# Nanobody design against a DUF4406 domain-containing protein

Target, a DUF4406 domain-containing protein from Gammaproteobacteria: MARISRHKKVYIAGPMSGMVGENRREFHLAADVQRELGHVVLNPATLPAGLSEPEYMSICMPMLMCCDMIYLLDGWEDSNGAKAEYALAKKLGLLIVYQEGTDHEIALIGLGGRL

Starting nanobody, numbered sequentially along the chain: QVQLVESGGGLVQAGGSLRLSCAASGRIVSYLPMGWFRQAPGKEREFVAVVRRRDLSTDYAHSVKGRFTISRDNAKNTVYLQMNSLKPEDTAVYYCAVLLPYYEGLIIAYWGQGTQVTVSS

The two are predicted to dock like this:
């Protein structure tokens, strides 16, 4: 088996407000995926409940700024917090990964999918 | 760790049907797209079908579209490939895969050991 992996620091971004359990299960599952790849994960779902949205953002922006990569959960486009984090990630030149891949990535699936 | 075990392969006459199953284990597997690839003797491995985790959307290689159906049962952590109207050209080792989206537009896949499908004329 030949898998090429480069260790990165990964921030998990996605919708939380107004969702069942603030969608924390999905954040923790995504973090597990990234840890399986050997990455260090900064996961906002480890923060306690009960903070205001500005307080979450005040803590999470520095977390994101420490990372090499942003991992975007499905539904991130409907979250103001995740959109702000995406915009910052783009400005900082972070690697951007979408939870289920982009349509482009899926269209390239075949024998030539890179390892 | 991800482990994938394919089953359901065999010998079938042209026009027949087979259903492949892939039992997956590992914490992450039910959260990722799963698919099927195949490799005929002397040829490169080629994409067959994929099913996504959240919305269950699918995509197929042109050569199998309309004849093959991929599905998944997230409760059983299992993906299926229903193969109908089989042709001798479908003869191959079929591999189950788990797809990991990665940076720079790359996909990394975990593979099973494969199951042989042989379609006789």
């Amino acid at each position: 088996m030949a898998r090429i992996s480069r260790h990165k620091k990964v921030y998990i971004a996605g919708p939380m407000s107004g969702m069942v359990g603030e969608n924390r299960r999905e954040f923790h599952l995504a973090a597990d995926v990234q840890r399986e790849l050997g990455h260090v994960v900064l996961n906002p779902a480890t923060l306690p409940a009960g903070l205001s949205e500005p307080e979450y953002m005040s803590i999470c922006m520095p977390m994101l700024m420490c990372c090499d990569m942003i991992y975007l959960l499905d539904g991130w486009e409907d979250s103001n917090g995740a959109k702000a984090e995406y915009a910052l990630a783009k400005k900082l030149g972070l690697l951007i990964v979408y939870q289920e891949g982009t349509d482009h990535e899926i269209a390239l699936i075949g024998l030539g999918g890179r390892l | 760790q991800v482990q994938l075990v394919e089953s359901g392969g065999g010998l079938v006459q042209a026009g027949g049907s087979l259903r492949l199953s892939c039992a997956a284990s590992g914490r992450i597997v039910s959260y990722l797209p799963m698919g099927w690839f195949r490799q005929a003797p002397g040829k490169e491995r080629e994409f067959v079908a994929v099913v996504r985790r959240r919305d269950l959307s699918t995509d197929y290689a042109h050569s199998v579209k309309g004849r093959f159906t991929i599905s998944r049962d997230n409760a059983k952590n299992t993906v299926y490939l229903q193969m109908n109207s089989l042709k001798p050209e479908d003869t191959a080792v079929y591999y189950c895969a788990v797809l990991l989206p990665y940076y720079e537009g790359l996909i990394i896949a975990y593979w099973g050991q494969g199951t042989q499908v042989t379609v006789s004329s």

All structures, and whether each change raised or lowered binding, were computed and never checked by measurement.

## The three CDR loops

Step 1 changed the nanobody's valine 50 to tyrosine, isoleucine 107 to asparagine and tyrosine 110 to glutamine. Predicted affinity was lower, and no reliable pose emerged. Val50 in CDR2 had rested against target Ile106, and Ile107 in CDR3 against target Glu105, while Tyr110 had no stable partner. Crowding at 50 or lost hydrophobic surface at 107 could have been responsible. The starting design remained the template.

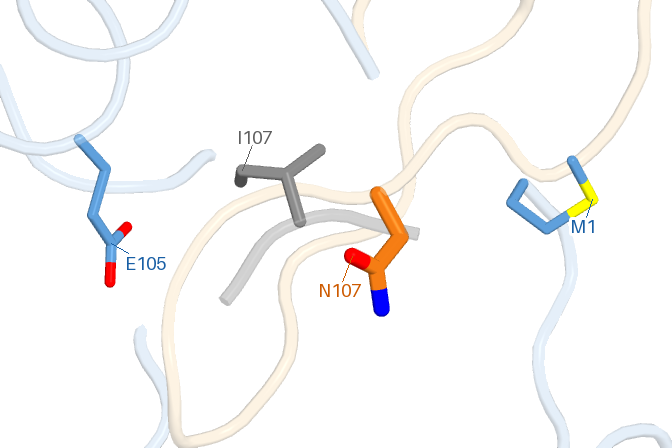
Isoleucine 107 to asparagine near target Met1 and Glu105, with the old side chain gray, the new one orange and target residues blue. The close-ups each come from a single predicted structure, whose polar contacts are dashed; some don't hold up in repeat predictions, and the text doesn't count them.

In step 2, arginine 27 to isoleucine, arginine 53 to tyrosine and isoleucine 108 to methionine came out far behind in the prediction. Arg27 in CDR1 and Arg53 in CDR2 had formed salt bridges with target Asp32 and Glu26, respectively; Ile108 had no lasting contact. Removing two positive charges from an acidic surface may explain why the complex could not be modelled with confidence.

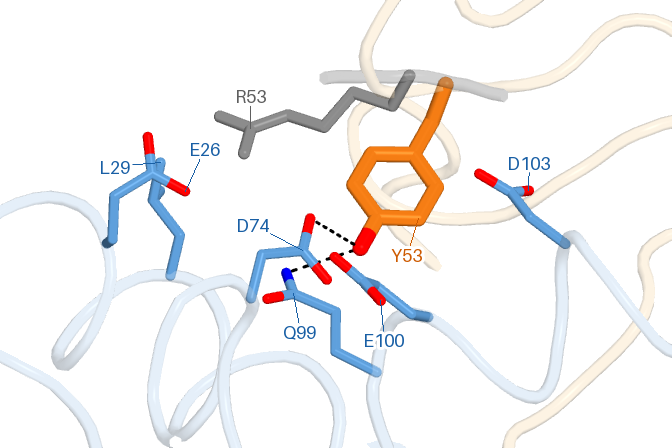
Arginine 53 to tyrosine, with target Glu26, Asp74 and Glu100.

Step 3 combined tyrosine 31 to proline, valine 50 to alanine and proline 101 to leucine. The modelled interface deteriorated, leaving the pose uncertain. The original residues had touched target Leu29, Ile106 and Gln99, respectively. Two side chains shrank and prolines were swapped in and out of two loops, so either packing or loop shape could have suffered.

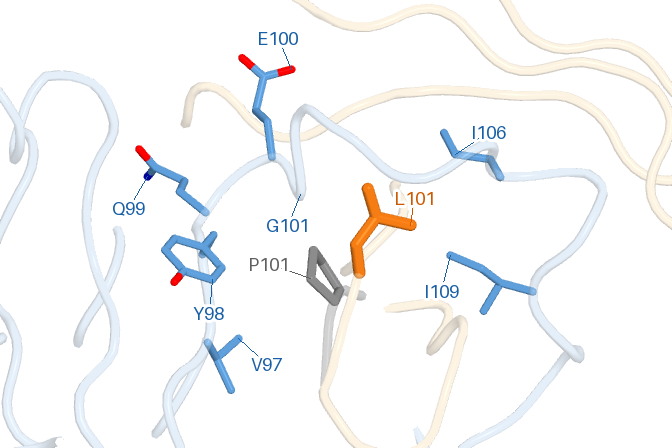
Proline 101 to leucine, with target Gln99, Glu100 and Ile106.

## CDR2 and the middle of CDR3

With arginine 52 to tyrosine, tyrosine 102 to aspartate and tyrosine 110 to arginine, step 4 came out ahead in the prediction and became the template. Arg52 had lain against target Glu100 and Ile106, whereas Tyr52 only grazed target Asp103. In CDR3, the loosely engaged Tyr102 gave way to an aspartate that met target Leu37 and hydrogen bonded to His39, and Arg110 formed a salt bridge with target Glu36. These polar pairings plausibly helped, but the pose also shifted, and no single change could be credited.

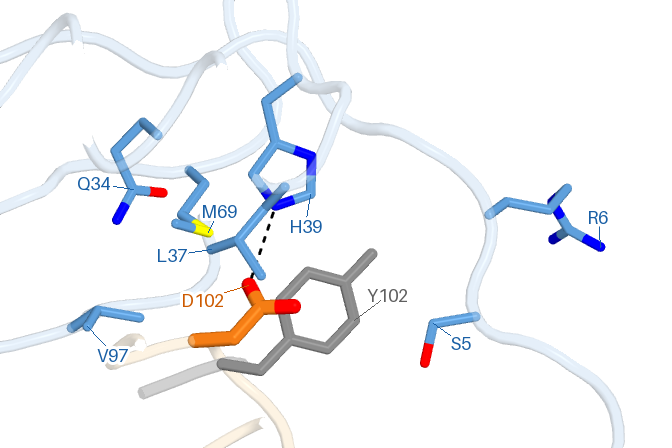
Tyrosine 102 to aspartate, with target Arg6, Leu37 and His39.

Step 5, tyrosine 103 to leucine, was expected to reduce affinity sharply. This CDR3 tyrosine had hydrogen bonded to the backbone of target Arg6 and nestled among target Lys8, His39, Met69 and Leu95. Leucine offered neither a flat ring nor a hydroxyl, which probably explains why no dependable pose was found.

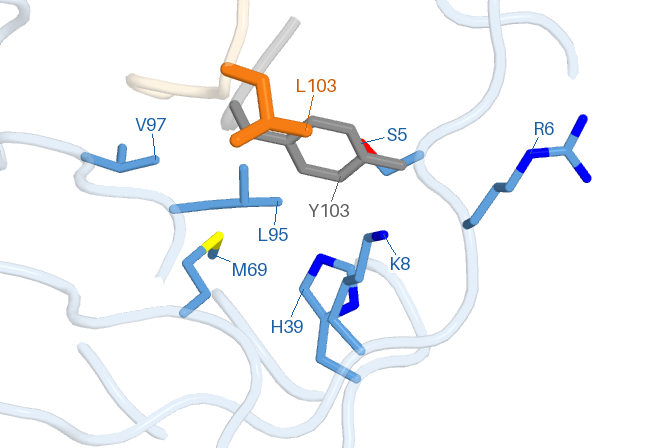
Tyrosine 103 to leucine, with target Arg6, Lys8, His39, Met69 and Leu95.

Predicted affinity was also much lower in step 6, isoleucine 107 to serine. The isoleucine had contacted target Leu37 and Ile109, two hydrophobic helix residues. A small polar side chain would cover them poorly, and the model no longer placed the nanobody with confidence.

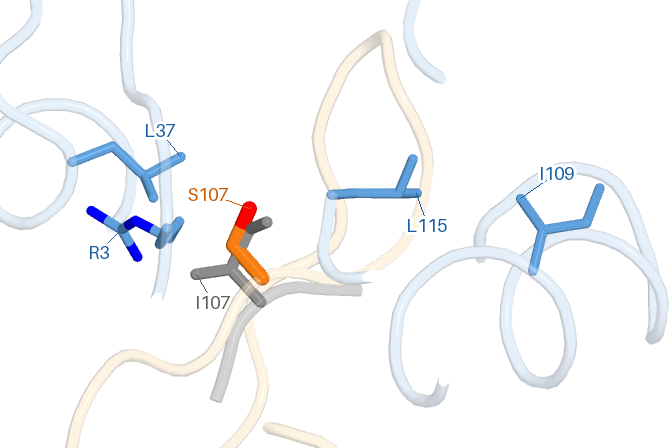
Isoleucine 107 to serine, with target Leu37 and Ile109.

## The loops along the target's helices

In step 7, isoleucine 28 to alanine, the modelled interface deteriorated. Alanine gave up the isoleucine's contact with target Val33. Its CDR1 neighbours suffered too: Arg27 lost its salt bridge to target Asp32, Tyr31 left target Glu26, and Leu32 left target Val33. Ile28 therefore seemed to steady the whole loop against this helix.

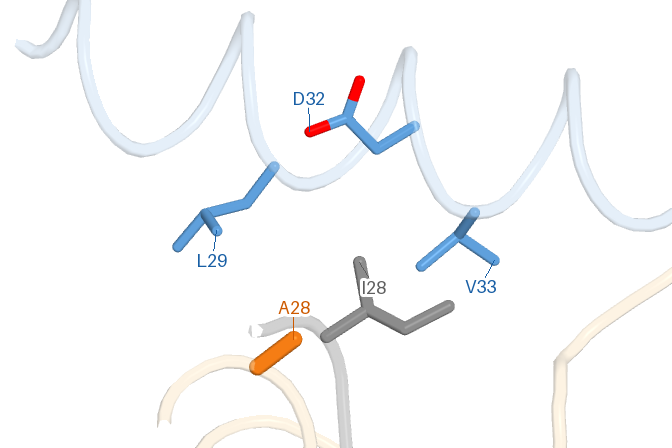
Isoleucine 28 to alanine, with target Leu29, Asp32 and Val33.

Step 8 paired arginine 27 to lysine with aspartate 102 to phenylalanine and came out behind in the prediction. Lys27 kept the charge but traded the bridge to target Asp32 for a backbone hydrogen bond to Glu36. Phe102 abandoned target Leu37 and His39 for Leu95 and Ile109. The shifted pose gained backbone hydrogen bonds, which apparently did not make up for the losses, including those of nanobody Leu100 with target Val33 and Leu37.

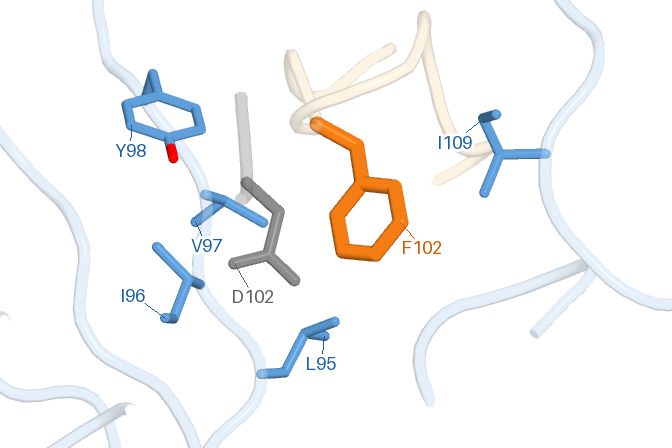
Aspartate 102 to phenylalanine near target Leu95 and Ile109, with the old binder laid onto the new pose.

Arginine 54 to lysine and isoleucine 107 to serine, in step 9, gave much lower predicted affinity and no trustworthy pose. Arg54 in CDR2 had formed a salt bridge with target Asp74. Because the serine alone had already been very damaging, this step revealed little about the lysine.

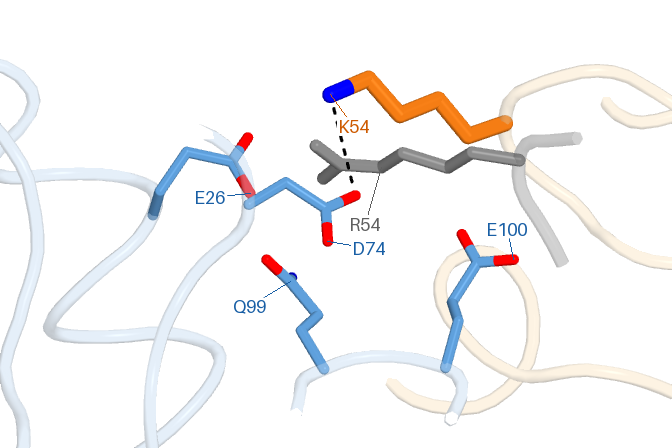
Arginine 54 to lysine, with target Glu26, Asp74 and Glu100.

Step 10 changed isoleucine 108 to tyrosine and arginine 110 back to tyrosine. The modelled interface improved, and this became the template. Ile108 had only brushed the target's C-terminal stretch, whereas Tyr108 settled against target Leu37. Tyr110 replaced the salt bridge to target Glu36 with a hydrogen bond and packing. As the pose shifted, nanobody Ile28 also reached target Asp32 and Glu36. Broader coverage of this helix may have helped, though the two tyrosines' contributions could not be separated.

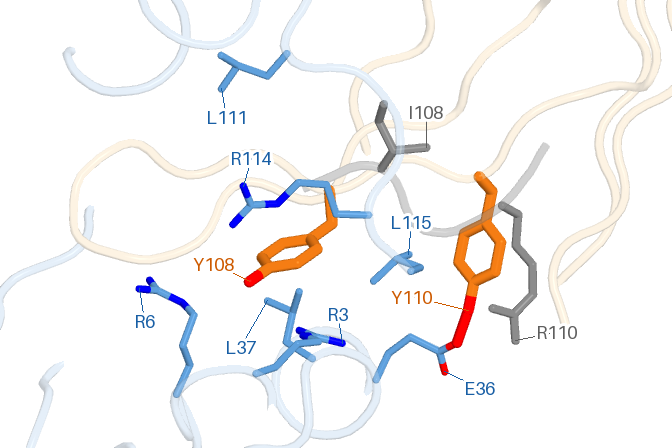
Isoleucine 108 to tyrosine and arginine 110 to tyrosine, with target Glu36 and Leu37.

Step 11, glycine 105 to serine, left predicted affinity about the same. The CDR3 glycine had no regular partner, while serine hydrogen bonded to target Glu105 and touched Ile109. The contacts did not explain the lack of benefit, and the template kept its glycine.

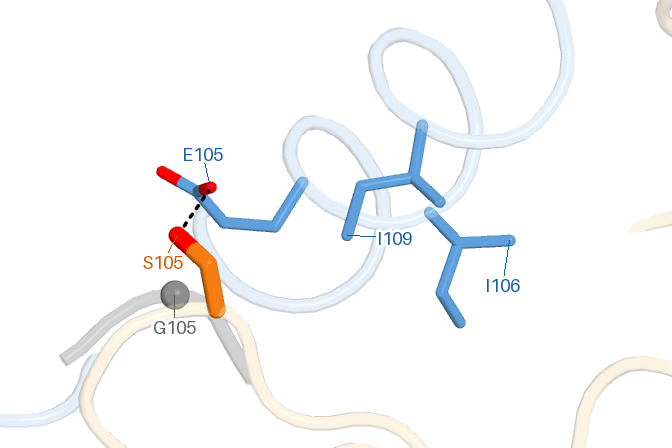
Glycine 105 to serine, with target Glu105, Ile106 and Ile109.

## CDR3 and the target's strands

Together, tyrosine 103 to phenylalanine, glycine 105 to asparagine and tyrosine 108 to alanine were expected to reduce affinity in step 12. Phe103 stayed against target Lys8, Met69 and Leu95 but lost Arg6 and His39. In a shifted pose, Asn105 touched target Ala107, and Ala108 left target Leu37 to form a backbone hydrogen bond with that same target alanine. The missing hydroxyl at 103 and the missing ring at 108 were both plausible causes.

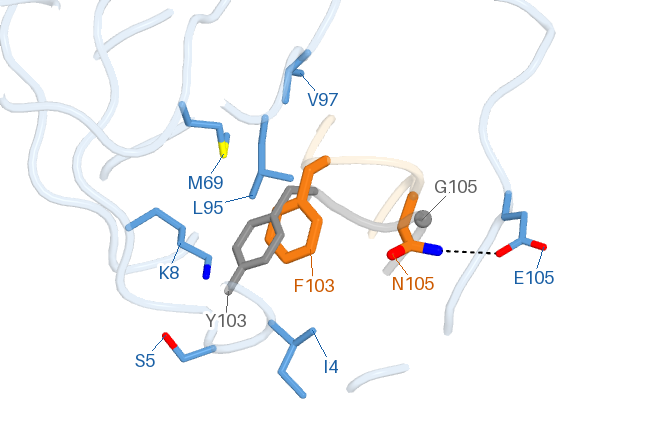
Tyrosine 103 to phenylalanine and glycine 105 to asparagine, with target Lys8, Met69, Leu95 and Glu105.

Step 13, tyrosine 103 to histidine, came out behind in the prediction. Histidine likewise retained target Lys8, Met69 and Leu95 without Arg6 or His39. The pose moved, and nanobody Glu104 and Leu106 also lost hold of target Arg6. A ring seemed sufficient for the strand contacts, but histidine probably could not reach where the tyrosine hydroxyl had bonded.

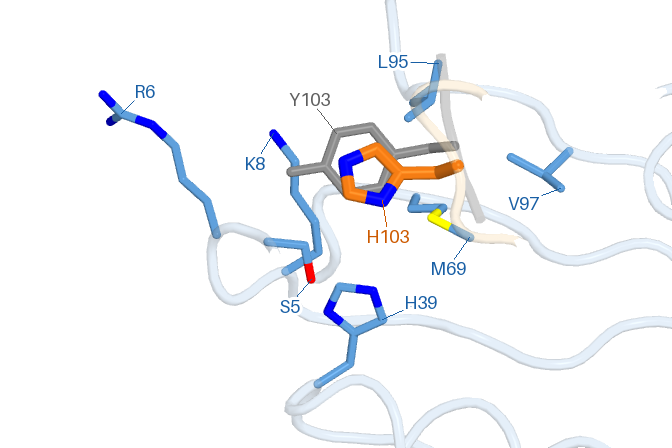
Tyrosine 103 to histidine, with target Arg6, Lys8, Met69 and Leu95.

For tyrosine 31 to tryptophan, leucine 100 to phenylalanine and aspartate 102 to glycine, in step 14, the modelled interface deteriorated severely. Tyr31 had fitted against target Leu29, Ala30 and Val33 and hydrogen bonded to Gln99. Leu100 had covered target Glu36 and Leu37, and Asp102 had linked target Arg6 and His39. No credible pose remained, perhaps because two contact residues grew bulkier while a polar anchor disappeared.

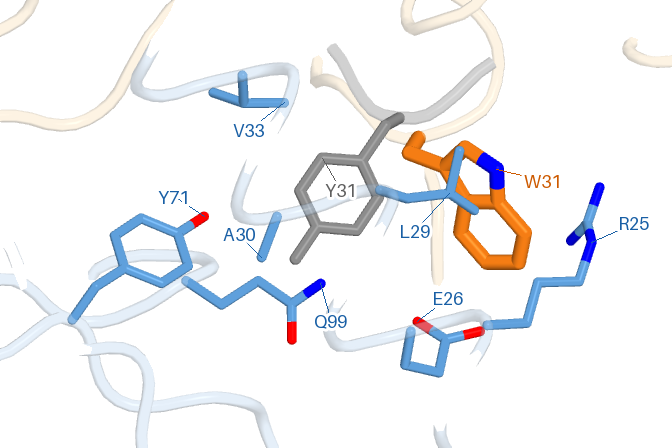
Tyrosine 31 to tryptophan, with target Leu29, Ala30, Val33 and Gln99.

Predicted affinity was far lower in step 15, proline 101 to tryptophan. The proline had hardly touched target Leu37, while tryptophan met target Gly101 and made a backbone hydrogen bond with Tyr98. However, the pose shifted, separating nanobody Tyr31, Arg54 and Leu100 from target Ala30, Glu26 and Glu36, respectively. Proline may have mattered more for shaping CDR3 than for its own contacts.

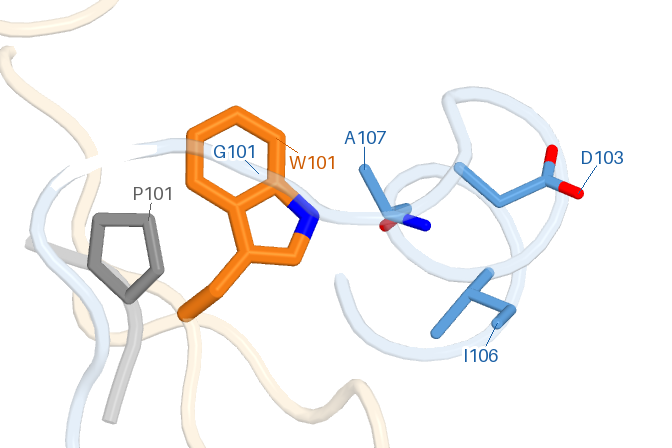
Proline 101 to tryptophan near target Gly101 and Ile106, with the old binder laid onto the new pose.

## CDR1 and CDR3 beside the target's charged residues

Step 16, proline 33 to serine, was expected to enhance affinity greatly and became the template. The CDR1 proline had no persistent contact, and serine only skimmed target Asp103 and Ile106. The larger difference lay in CDR2: Arg53 gained salt bridges to target Asp74 and Asp103 and a contact with Gln99, although Arg54 lost target Glu26. A small, less constrained residue may have let CDR2 settle into this acidic patch.

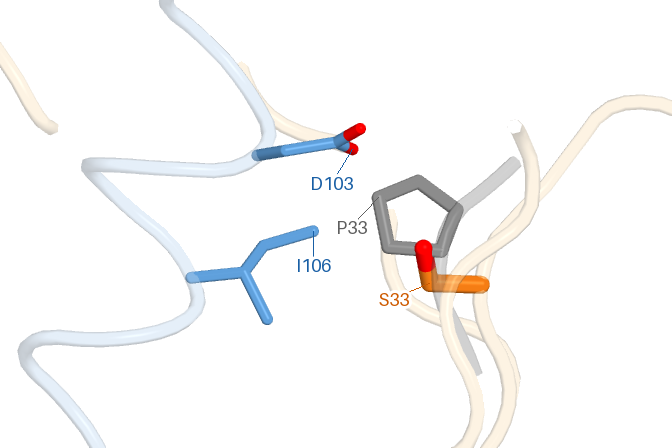
Proline 33 to serine, with target Asp103 and Ile106.

In step 17, serine 33 to methionine came out far behind in the prediction. Methionine made only a glancing contact with target Glu100. Nanobody Arg53 gave up target Gln99 and Asp103 while gaining Glu26, and Arg54 lost its bridge to target Glu100. The longer side chain probably disturbed the arginines, suggesting that small size mattered as well as the absence of proline.

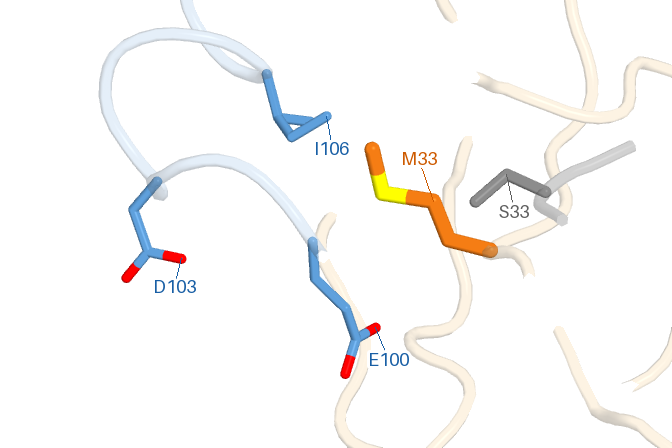
Serine 33 to methionine, with target Glu100, Asp103 and Ile106.

With tyrosine 103 to tryptophan in step 18, predicted affinity was much lower. Tryptophan kept target Lys8, Met69 and Leu95 but lost His39 and the hydrogen bonds to Arg6. The pose shifted, costing nanobody Ile28 its contacts with target Asp32 and Glu36, and Arg53 its bridge to target Asp103. Extra aromatic surface apparently could not replace tyrosine's fit and hydroxyl.

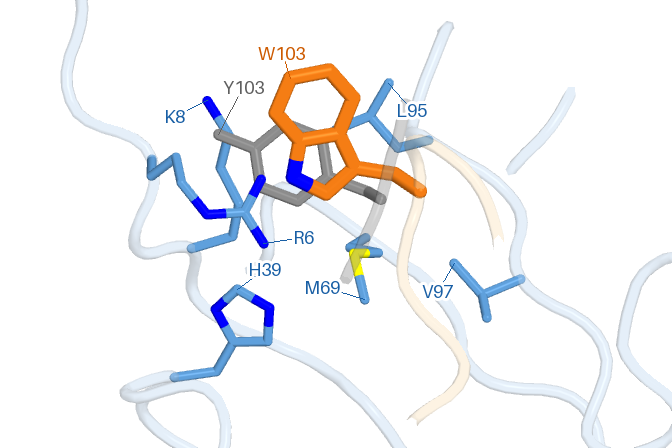
Tyrosine 103 to tryptophan, with target Arg6, Lys8, His39, Met69 and Leu95.

## What the target wants

The best design came from step 16, far ahead of the start in the prediction and with a confidently modelled interface. It carried proline 33 to serine, arginine 52 to tyrosine, tyrosine 102 to aspartate and isoleucine 108 to tyrosine.

Final nanobody: QVQLVESGGGLVQAGGSLRLSCAASGRIVSYLSMGWFRQAPGKEREFVAVVYRRDLSTDYAHSVKGRFTISRDNAKNTVYLQMNSLKPEDTAVYYCAVLLPDYEGLIYAYWGQGTQVTVSS

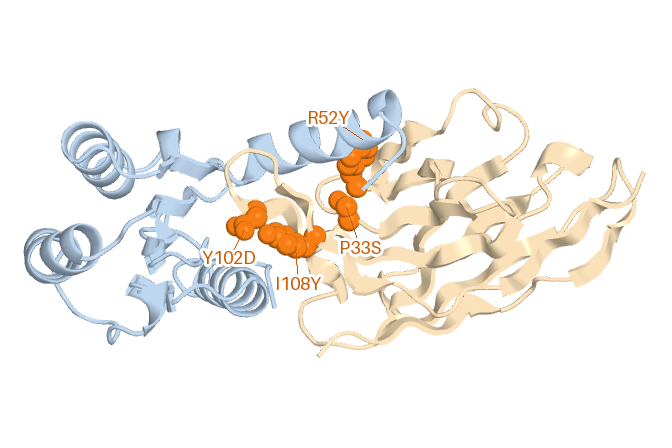
The final complex, with the target pale blue, the nanobody pale orange and side chains differing from the start as orange spheres.

The predictions favored tyrosine at nanobody position 103, with its ring against target Lys8, Met69 and Leu95 and hydrogen bonds to Arg6. They favored hydrophobic side chains at 28 and 107, which finally faced target Val33 and Ile109, respectively. They also favored a small serine at 33, with Arg53 and Arg54 engaging the target's acidic Asp74, Glu100 and Asp103.

Support was less direct for residues changed only in combination: nanobody Arg27 at target Asp32, Tyr52 at target Ile106, Asp102 at target His39, and Tyr108 and Tyr110 at target Leu37 and Glu36.

The predictions argued against replacing nanobody Tyr103, even with another aromatic residue, shrinking Ile28 or Ile107, and adding bulk at 33 or 101. New local contacts counted for little when the loops lost their established ones.